Target, a plasmid stabilization system protein from Bacteroidota (possibly one domain of it): MPYTVLYHINAKSDITSAKLWYKDKLLSLEKRFVISIRKTINQITTNPLAFEVKYRDTRIAFTPTFPYGIHYHFNSKTNTITILALLHTSLAPNY

Starting design, a 65-residue minibinder: MTYEEVLKEFEEMAGKDMEAILEFLLEHVSRERLREVFDKAESEEEFLKAYIEMAARTKFELLNQ

The predicted pose of the binder on its target:
Amino acid sequence: MPYTVLYHINAKSDITSAKLWYKDKLLSLEKRFVISIRKTINQITTNPLAFEVKYRDTRIAFTPTFPYGIHYHFNSKTNTITILALLHTSLAPNY
Amino acid sequence: MTYEEVLKEFEEMAGKDMEAILEFLLEHVSRERLREVFDKAESEEEFLKAYIEMAARTKFELLNQ
Repeated sequence: MPYTVLYHINAKSDITSAKLWYKDKLLSLEKRFVISIRKTINQITTNPLAFEVKYRDTRIAFTPTFPYGIHYHFNSKTNTITILALLHTSLAPNY
Repeated sequence: MTYEEVLKEFEEMAGKDMEAILEFLLEHVSRERLREVFDKAESEEEFLKAYIEMAARTKFELLNQ
């Protein structure tokens, strides 16, 4: 059964801002960043339970190369994944 | 500091602040050289290793003139 995937506006803005930062610094890194984000989102949509709840029902899937976590909710009653934010690992809450 | 100590510092930093590492590299290494090194990597693991090692080598050389 496919999951519904929703993106919070803050998550879209976070991804865009990070992508543009890497593009400005070195174009080849922007490409690698985009691939890493897409791969991590695909992992979430393949198995939204694969990543532990870290705080307030929020799960964090960390990208394998870049120091970012994708914060999301999974509602099993509605089969809905909500991508909430992309946050730098140093800014992640310690709950 | 030894090369191994510098390498360990960048390994730890890469998990927290990869952007600071990139800014350091751009300050001391040409964009062309960085592109050549990073584009050779065939996996994310190879890329991360090359990234950390390039930073460590660059810093180690600066510390030892």

The site on the target comprised helix residues W21, Y22, D24, K25, L29, R32, S36, K39 and T89, strand residues Y68 and H88, and the loop segments L26–S28 and P64–P67. All structures and binding outcomes described here were computed, and none was measured. Each mutation was made in the binder and judged against the working design, the best sequence up to that point.

## Mutant 1: L26->N

L26->N put an amide in helix 2. The starting design could not be placed reliably on the target, so the leucine's partners were unknown. The mutation left the predicted hold looser than that of the working design. Placement remained uncertain, and no contact explained the loss.

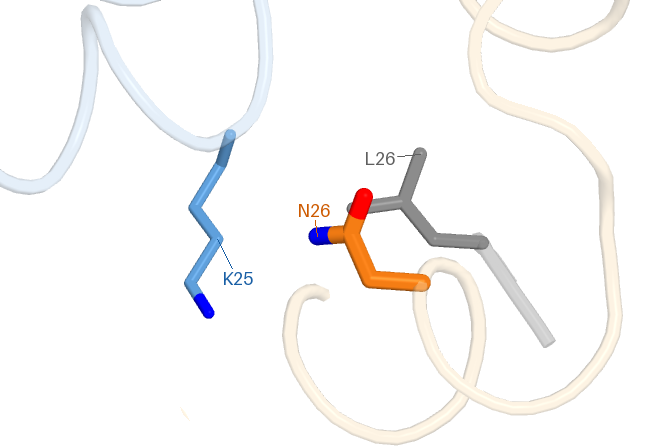
L26->N near target K25, with the old side chain in gray, the new one in orange and target residues in blue. Here and below, any dashes link polar atoms that lie close in one sampled model; the text goes by what most predictions agree on, which may be fewer bonds.

## Mutant 2: R31->W

R31->W replaced a helix 3 arginine, also of unknown contacts, with a bulky aromatic residue. It tended to worsen modelled binding. No dependable pose emerged to show whether lost charge or added bulk mattered.

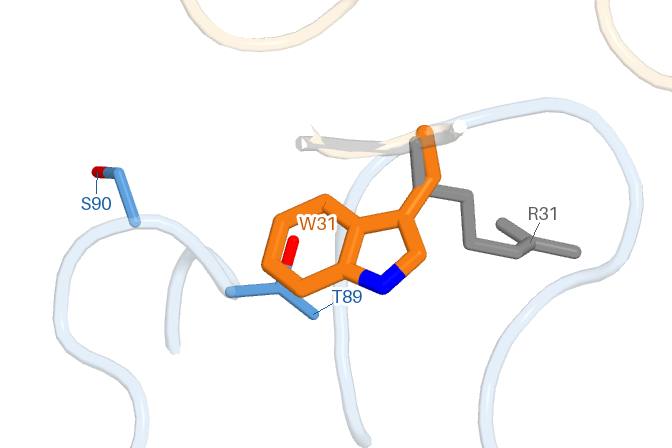
R31->W with target T89 and S90, the old binder superposed on the new pose.

## Mutant 3: F47->M

F47->M exchanged a helix 4 ring with no assignable partners for a flexible side chain. The binder carrying it underperformed the working design in predicted binding. Its position on the target was unresolved, leaving the cause open.

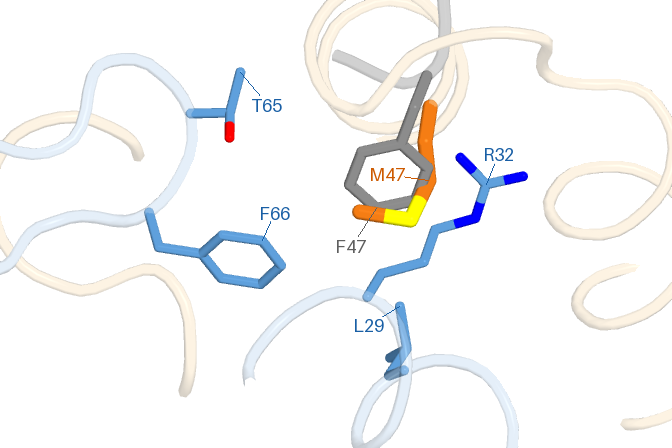
F47->M with target L29, R32, T65 and F66.

## Mutant 4: E19->S

E19->S removed a helix 2 carboxylate whose contacts were undefined. As a result, computed affinity decreased. The acid may have been useful, but there was no trustworthy pose to confirm this.

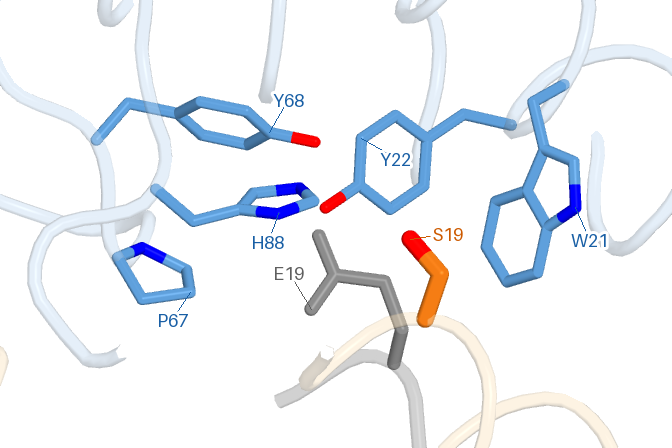
E19->S with target W21, Y22, P67, Y68 and H88.

## Mutant 5: M18->K

M18->K put a positive charge in place of a helix 2 methionine with no established partners. In short, the prediction was worse binding. The pose stayed uncertain, so a preference for a nonpolar residue was only a possibility.

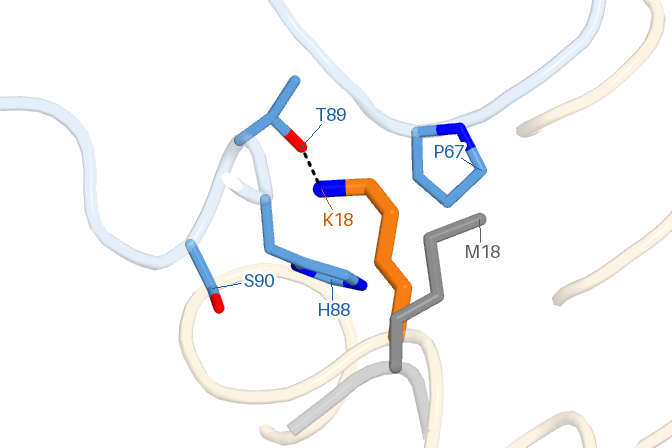
M18->K with target P67, H88, T89 and S90, the old binder superposed on the new pose.

## Mutant 6: F38->Y

F38->Y added a hydroxyl to a helix 3 ring whose target neighbors were unknown. This loosened the modelled hold on the target. No reliable structure of the complex was available to explain why.

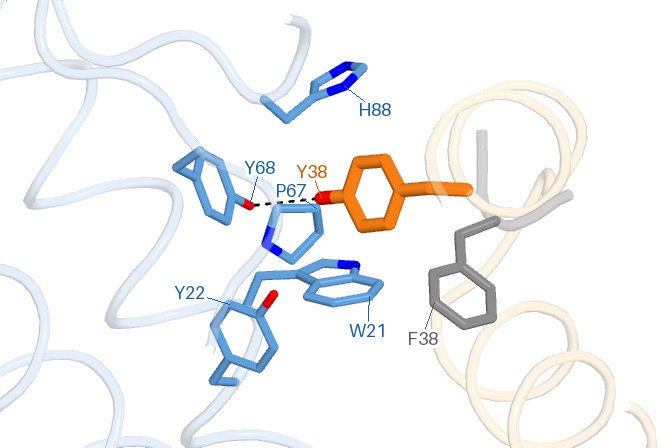
F38->Y with target W21, Y22, P67, Y68 and H88, the old binder superposed on the new pose.

## Mutant 7: L48->M

L48->M swapped a helix 4 leucine of undetermined contacts for another nonpolar residue. It tended to leave predicted binding alone. The binder still lacked a settled position, and this conservative mutation was not kept.

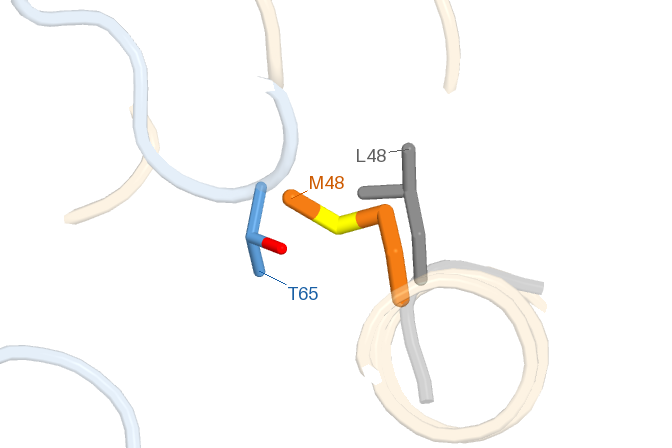
L48->M with target T65.

## Mutant 8: A41->S

A41->S added a hydroxyl to an alanine of unknown contacts in the loop between helices 3 and 4. This mutant fell short of the working design in computed binding. Its pose was too uncertain to suggest a reason.

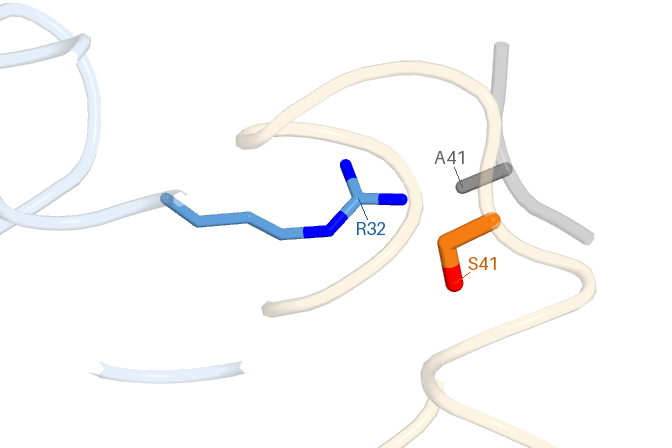
A41->S with target R32.

## Mutant 9: L48->Q

L48->Q replaced the helix 4 leucine, its contacts still undetermined, with a polar amide. Predicted affinity increased, and the mutant became the working design. The binder now adopted a well-defined pose, in which Q48 only grazed target P64 and T65. Since methionine had made no difference, polarity may have suited this edge of the interface, although such light contact did not fully explain the gain.

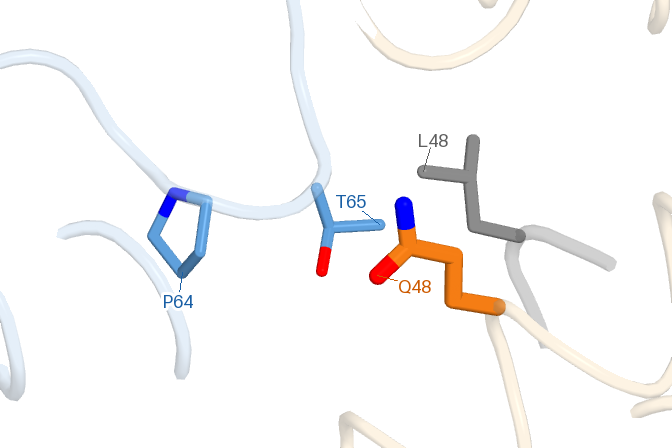
L48->Q with target P64 and T65.

## Mutant 10: Y51->L

Y51->L removed a helix 4 ring that brushed target T65. The predicted result was essentially no change, and tyrosine was retained. L51 made no persistent target contact. Packing of binder L22 against target K25 was also lost, as was the hydrogen bond from binder E44 to target T65. The ring appeared to contribute little overall.

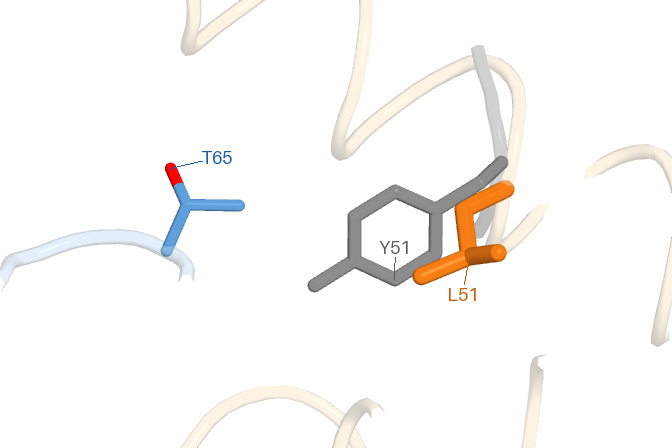
Y51->L with target T65.

## Mutant 11: M18->F

M18->F introduced a ring in helix 2, where methionine lay against target F66. The predicted hold became tighter, and the mutation was carried forward. F18 contacted target Y22 and L29 as well as F66, while binder R35 gained packing against target L27. The broader side chain probably filled this hydrophobic patch more completely, a reading consistent with the poorer result for lysine.

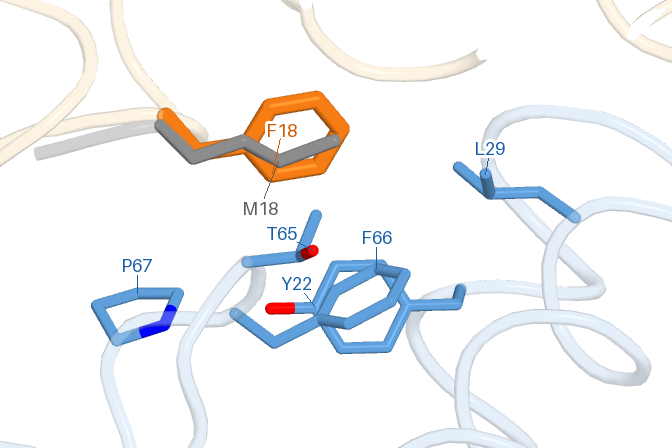
M18->F with target Y22, L29, T65, F66 and P67.

## Mutant 12: E23->L

E23->L replaced a helix 2 glutamate that formed a salt bridge with target K25. It improved modelled binding and joined the working design. L23 rested against target W21 and K25, suggesting that covering the indole and the lysine's hydrocarbon stem was worth more than the ion pair.

Elsewhere, binder E19 gained a hydrogen bond to target Y68, and binder L22 met target Y22. Binder R35 lost its packing against target L27, and binder D39 and E44 lost hydrogen bonds to target S28 and S36, respectively.

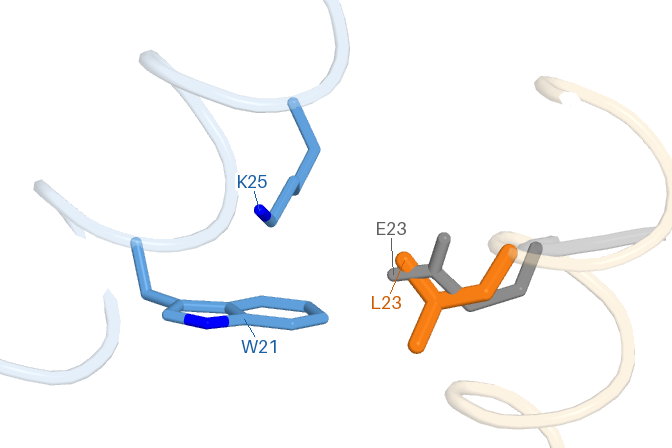
E23->L with target W21 and K25.

## Mutant 13: E19->D

E19->D shortened a helix 2 acid that packed against target W21, Y22 and P67 and hydrogen-bonded to target Y22, Y68 and H88. The mutant outperformed the working design in predicted binding and replaced it. D19 kept all these contacts except the bond to target Y68. Binder A20 gained a backbone hydrogen bond to target Y95, while binder F18 lost contact with target P67. Aspartate may have held the carboxylate in place with less loss of flexibility, whereas the serine tried earlier lacked that group altogether.

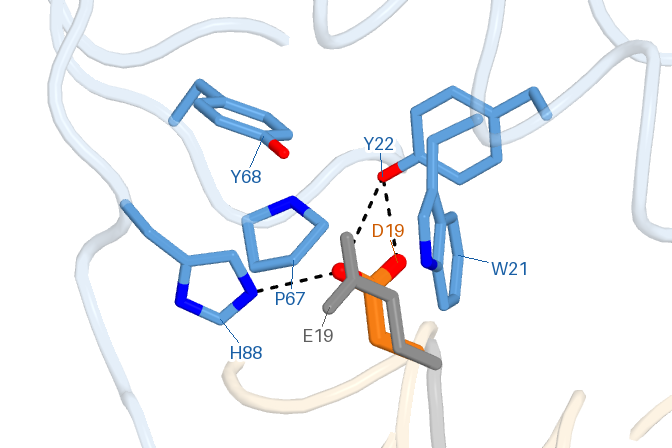
E19->D with target W21, Y22, P67, Y68 and H88.

## Mutant 14: F47->D

F47->D put a short acid in helix 4, where the ring sat against target L29, R32 and T65. Computed affinity decreased sharply, and the mutation was discarded. The binder could no longer be placed with confidence. Any attraction to target R32 apparently failed to compensate for the lost packing. Methionine had also fared worse, suggesting that the ring's shape mattered along with its hydrophobicity.

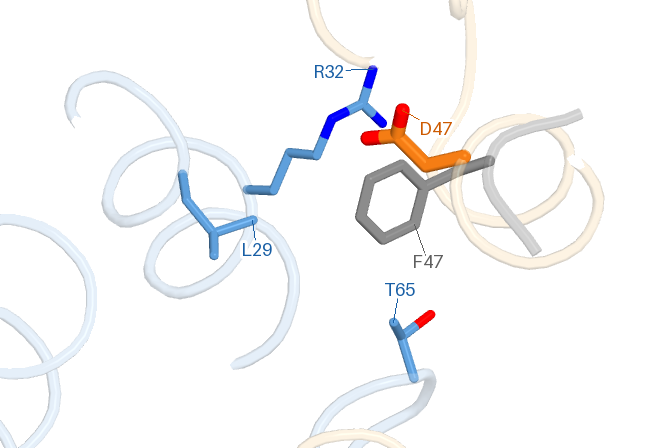
F47->D with target L29, R32 and T65, the mutant superposed on the earlier design's pose.

## Mutant 15: R35->L

R35->L removed the charge from a helix 3 residue that leaned on target L26. In brief, the prediction was unchanged binding, and arginine stayed. L35 preserved that contact, although the backbone bond from binder A20 to target Y95 disappeared. An aliphatic surface seemed sufficient at this position.

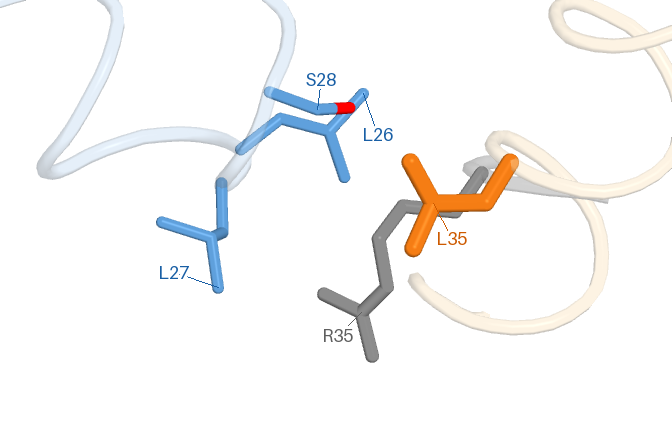
R35->L with target L26, L27 and S28.

## Mutant 16: E9->L

E9->L altered a helix 1 glutamate with no lasting target contact. It left the modelled hold about as it was and was not adopted. L9 likewise found no partner, and the bond from binder A20 to target Y95 was again lost. Added hydrophobicity presumably offered nothing without a surface to cover.

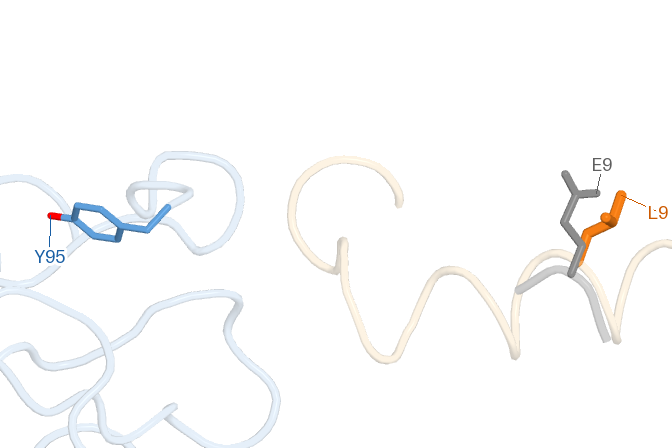
E9->L with target Y95.

## Mutant 17: D17->Y

D17->Y changed the loop residue preceding helix 2, which lightly touched target S90, A92 and P93. It improved predicted binding and was carried forward. Y17 itself had no stable target contact, but binder F18 regained its packing against target P67, while binder A20 lost its bond to target Y95. The benefit may have been indirect, and the contacts did not establish its cause.

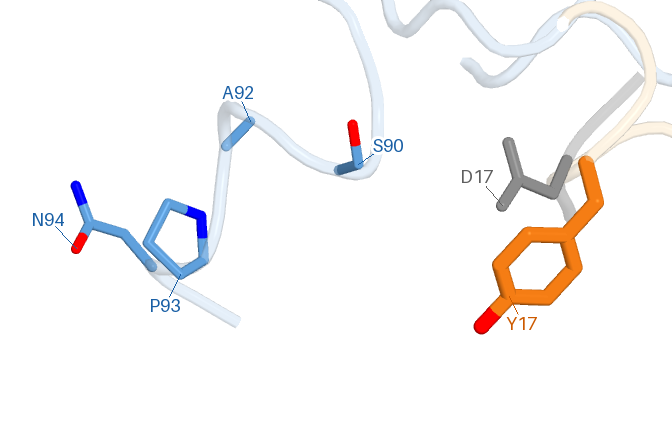
D17->Y with target S90, A92, P93 and N94.

## Mutant 18: R31->K

R31->K conserved the charge of a helix 3 arginine that hydrogen-bonded to the backbone of target K25 and lay against target L26. This binder roughly matched the working design in computed binding and did not replace it. K31 retained the packing without the hydrogen bond. Given the earlier loss with tryptophan, a flexible, positively charged side chain may have mattered more than that bond.

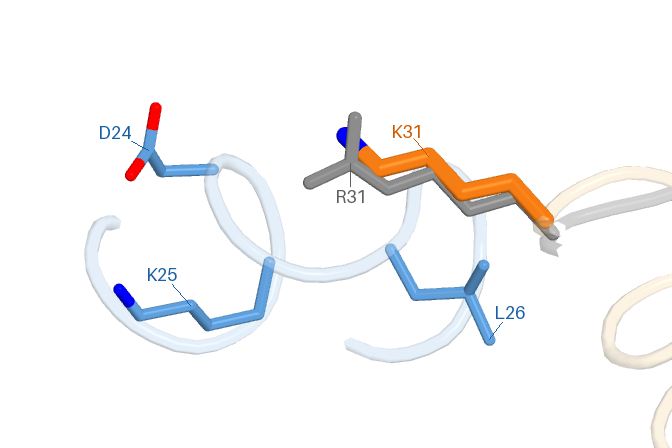
R31->K with target D24, K25 and L26.

## Mutant 19: A41->W

A41->W enlarged the loop alanine whose backbone hydrogen-bonded to target R32. Predicted affinity decreased, so alanine was kept. The backbone bond survived, and binder Y17 and F38 gained contacts with target P93 and L29, respectively. However, binder F47 lost its packing against target L29, and binder E44 lost its salt bridge with target K39. The indole may have displaced the start of helix 4. Because serine had also been unfavorable, the loop seemed to prefer a residue both small and nonpolar.

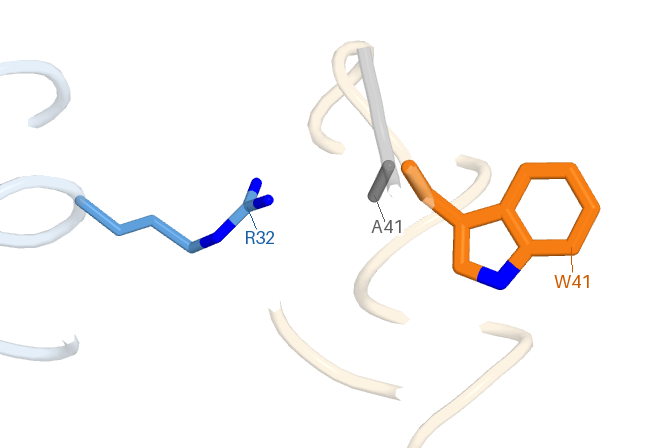
A41->W with target R32.

## Final design and target preferences

The best design carried D17->Y/M18->F/E19->D/E23->L/L48->Q. It was predicted to bind far better than the starting design, with a confidently modelled interface.

Final sequence: MTYEEVLKEFEEMAGKYFDAILLFLLEHVSRERLREVFDKAESEEEFQKAYIEMAARTKFELLNQ

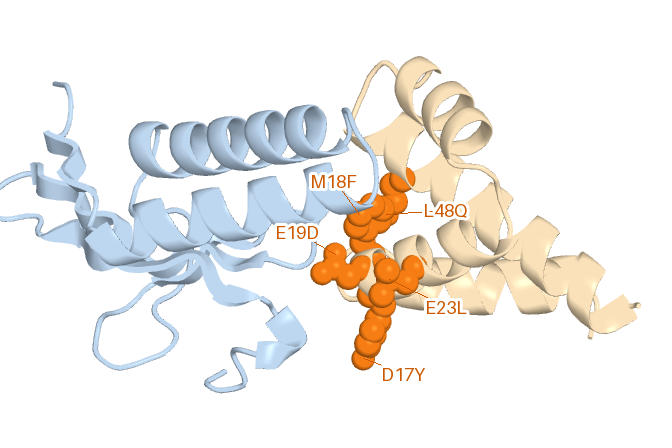
The final complex, with the target in pale blue, the binder in pale orange and side chains that differ from the start as orange spheres.

The predictions favored a largely hydrophobic face on binder helix 2, surrounding one short acid. Aromatic F18 covered target Y22, L29, F66 and P67, while binder D19 hydrogen-bonded to target Y22 and H88. Binder leucines 22, 23 and 26 gathered around target K25, with the first two also reaching target W21. At binder position 23, nonpolar packing was preferred to a salt bridge.

In binder helix 3, R31, L34, R35 and F38 surrounded target L26, and the two arginines also bonded to the target backbone. Packing seemed the more important role, since lysine was tolerated at position 31 and leucine at 35. The backbones of binder F38 and A41 engaged target R32. In helix 4, the predictions favored the ring of F47 against target L29, R32 and T65. Nearby, binder E44, which was never mutated, bonded to target S36, T65 and K39. At the binder's margins, polar Q48 and aromatic Y17 were favored for less evident reasons.

The predictions weighed most heavily against an acid at binder position 47, and also against tryptophan at 41. M18->K, E19->S, L26->N, R31->W, F38->Y, A41->S and F47->M were disfavored too, although each was assessed only in the starting design, without a reliable pose.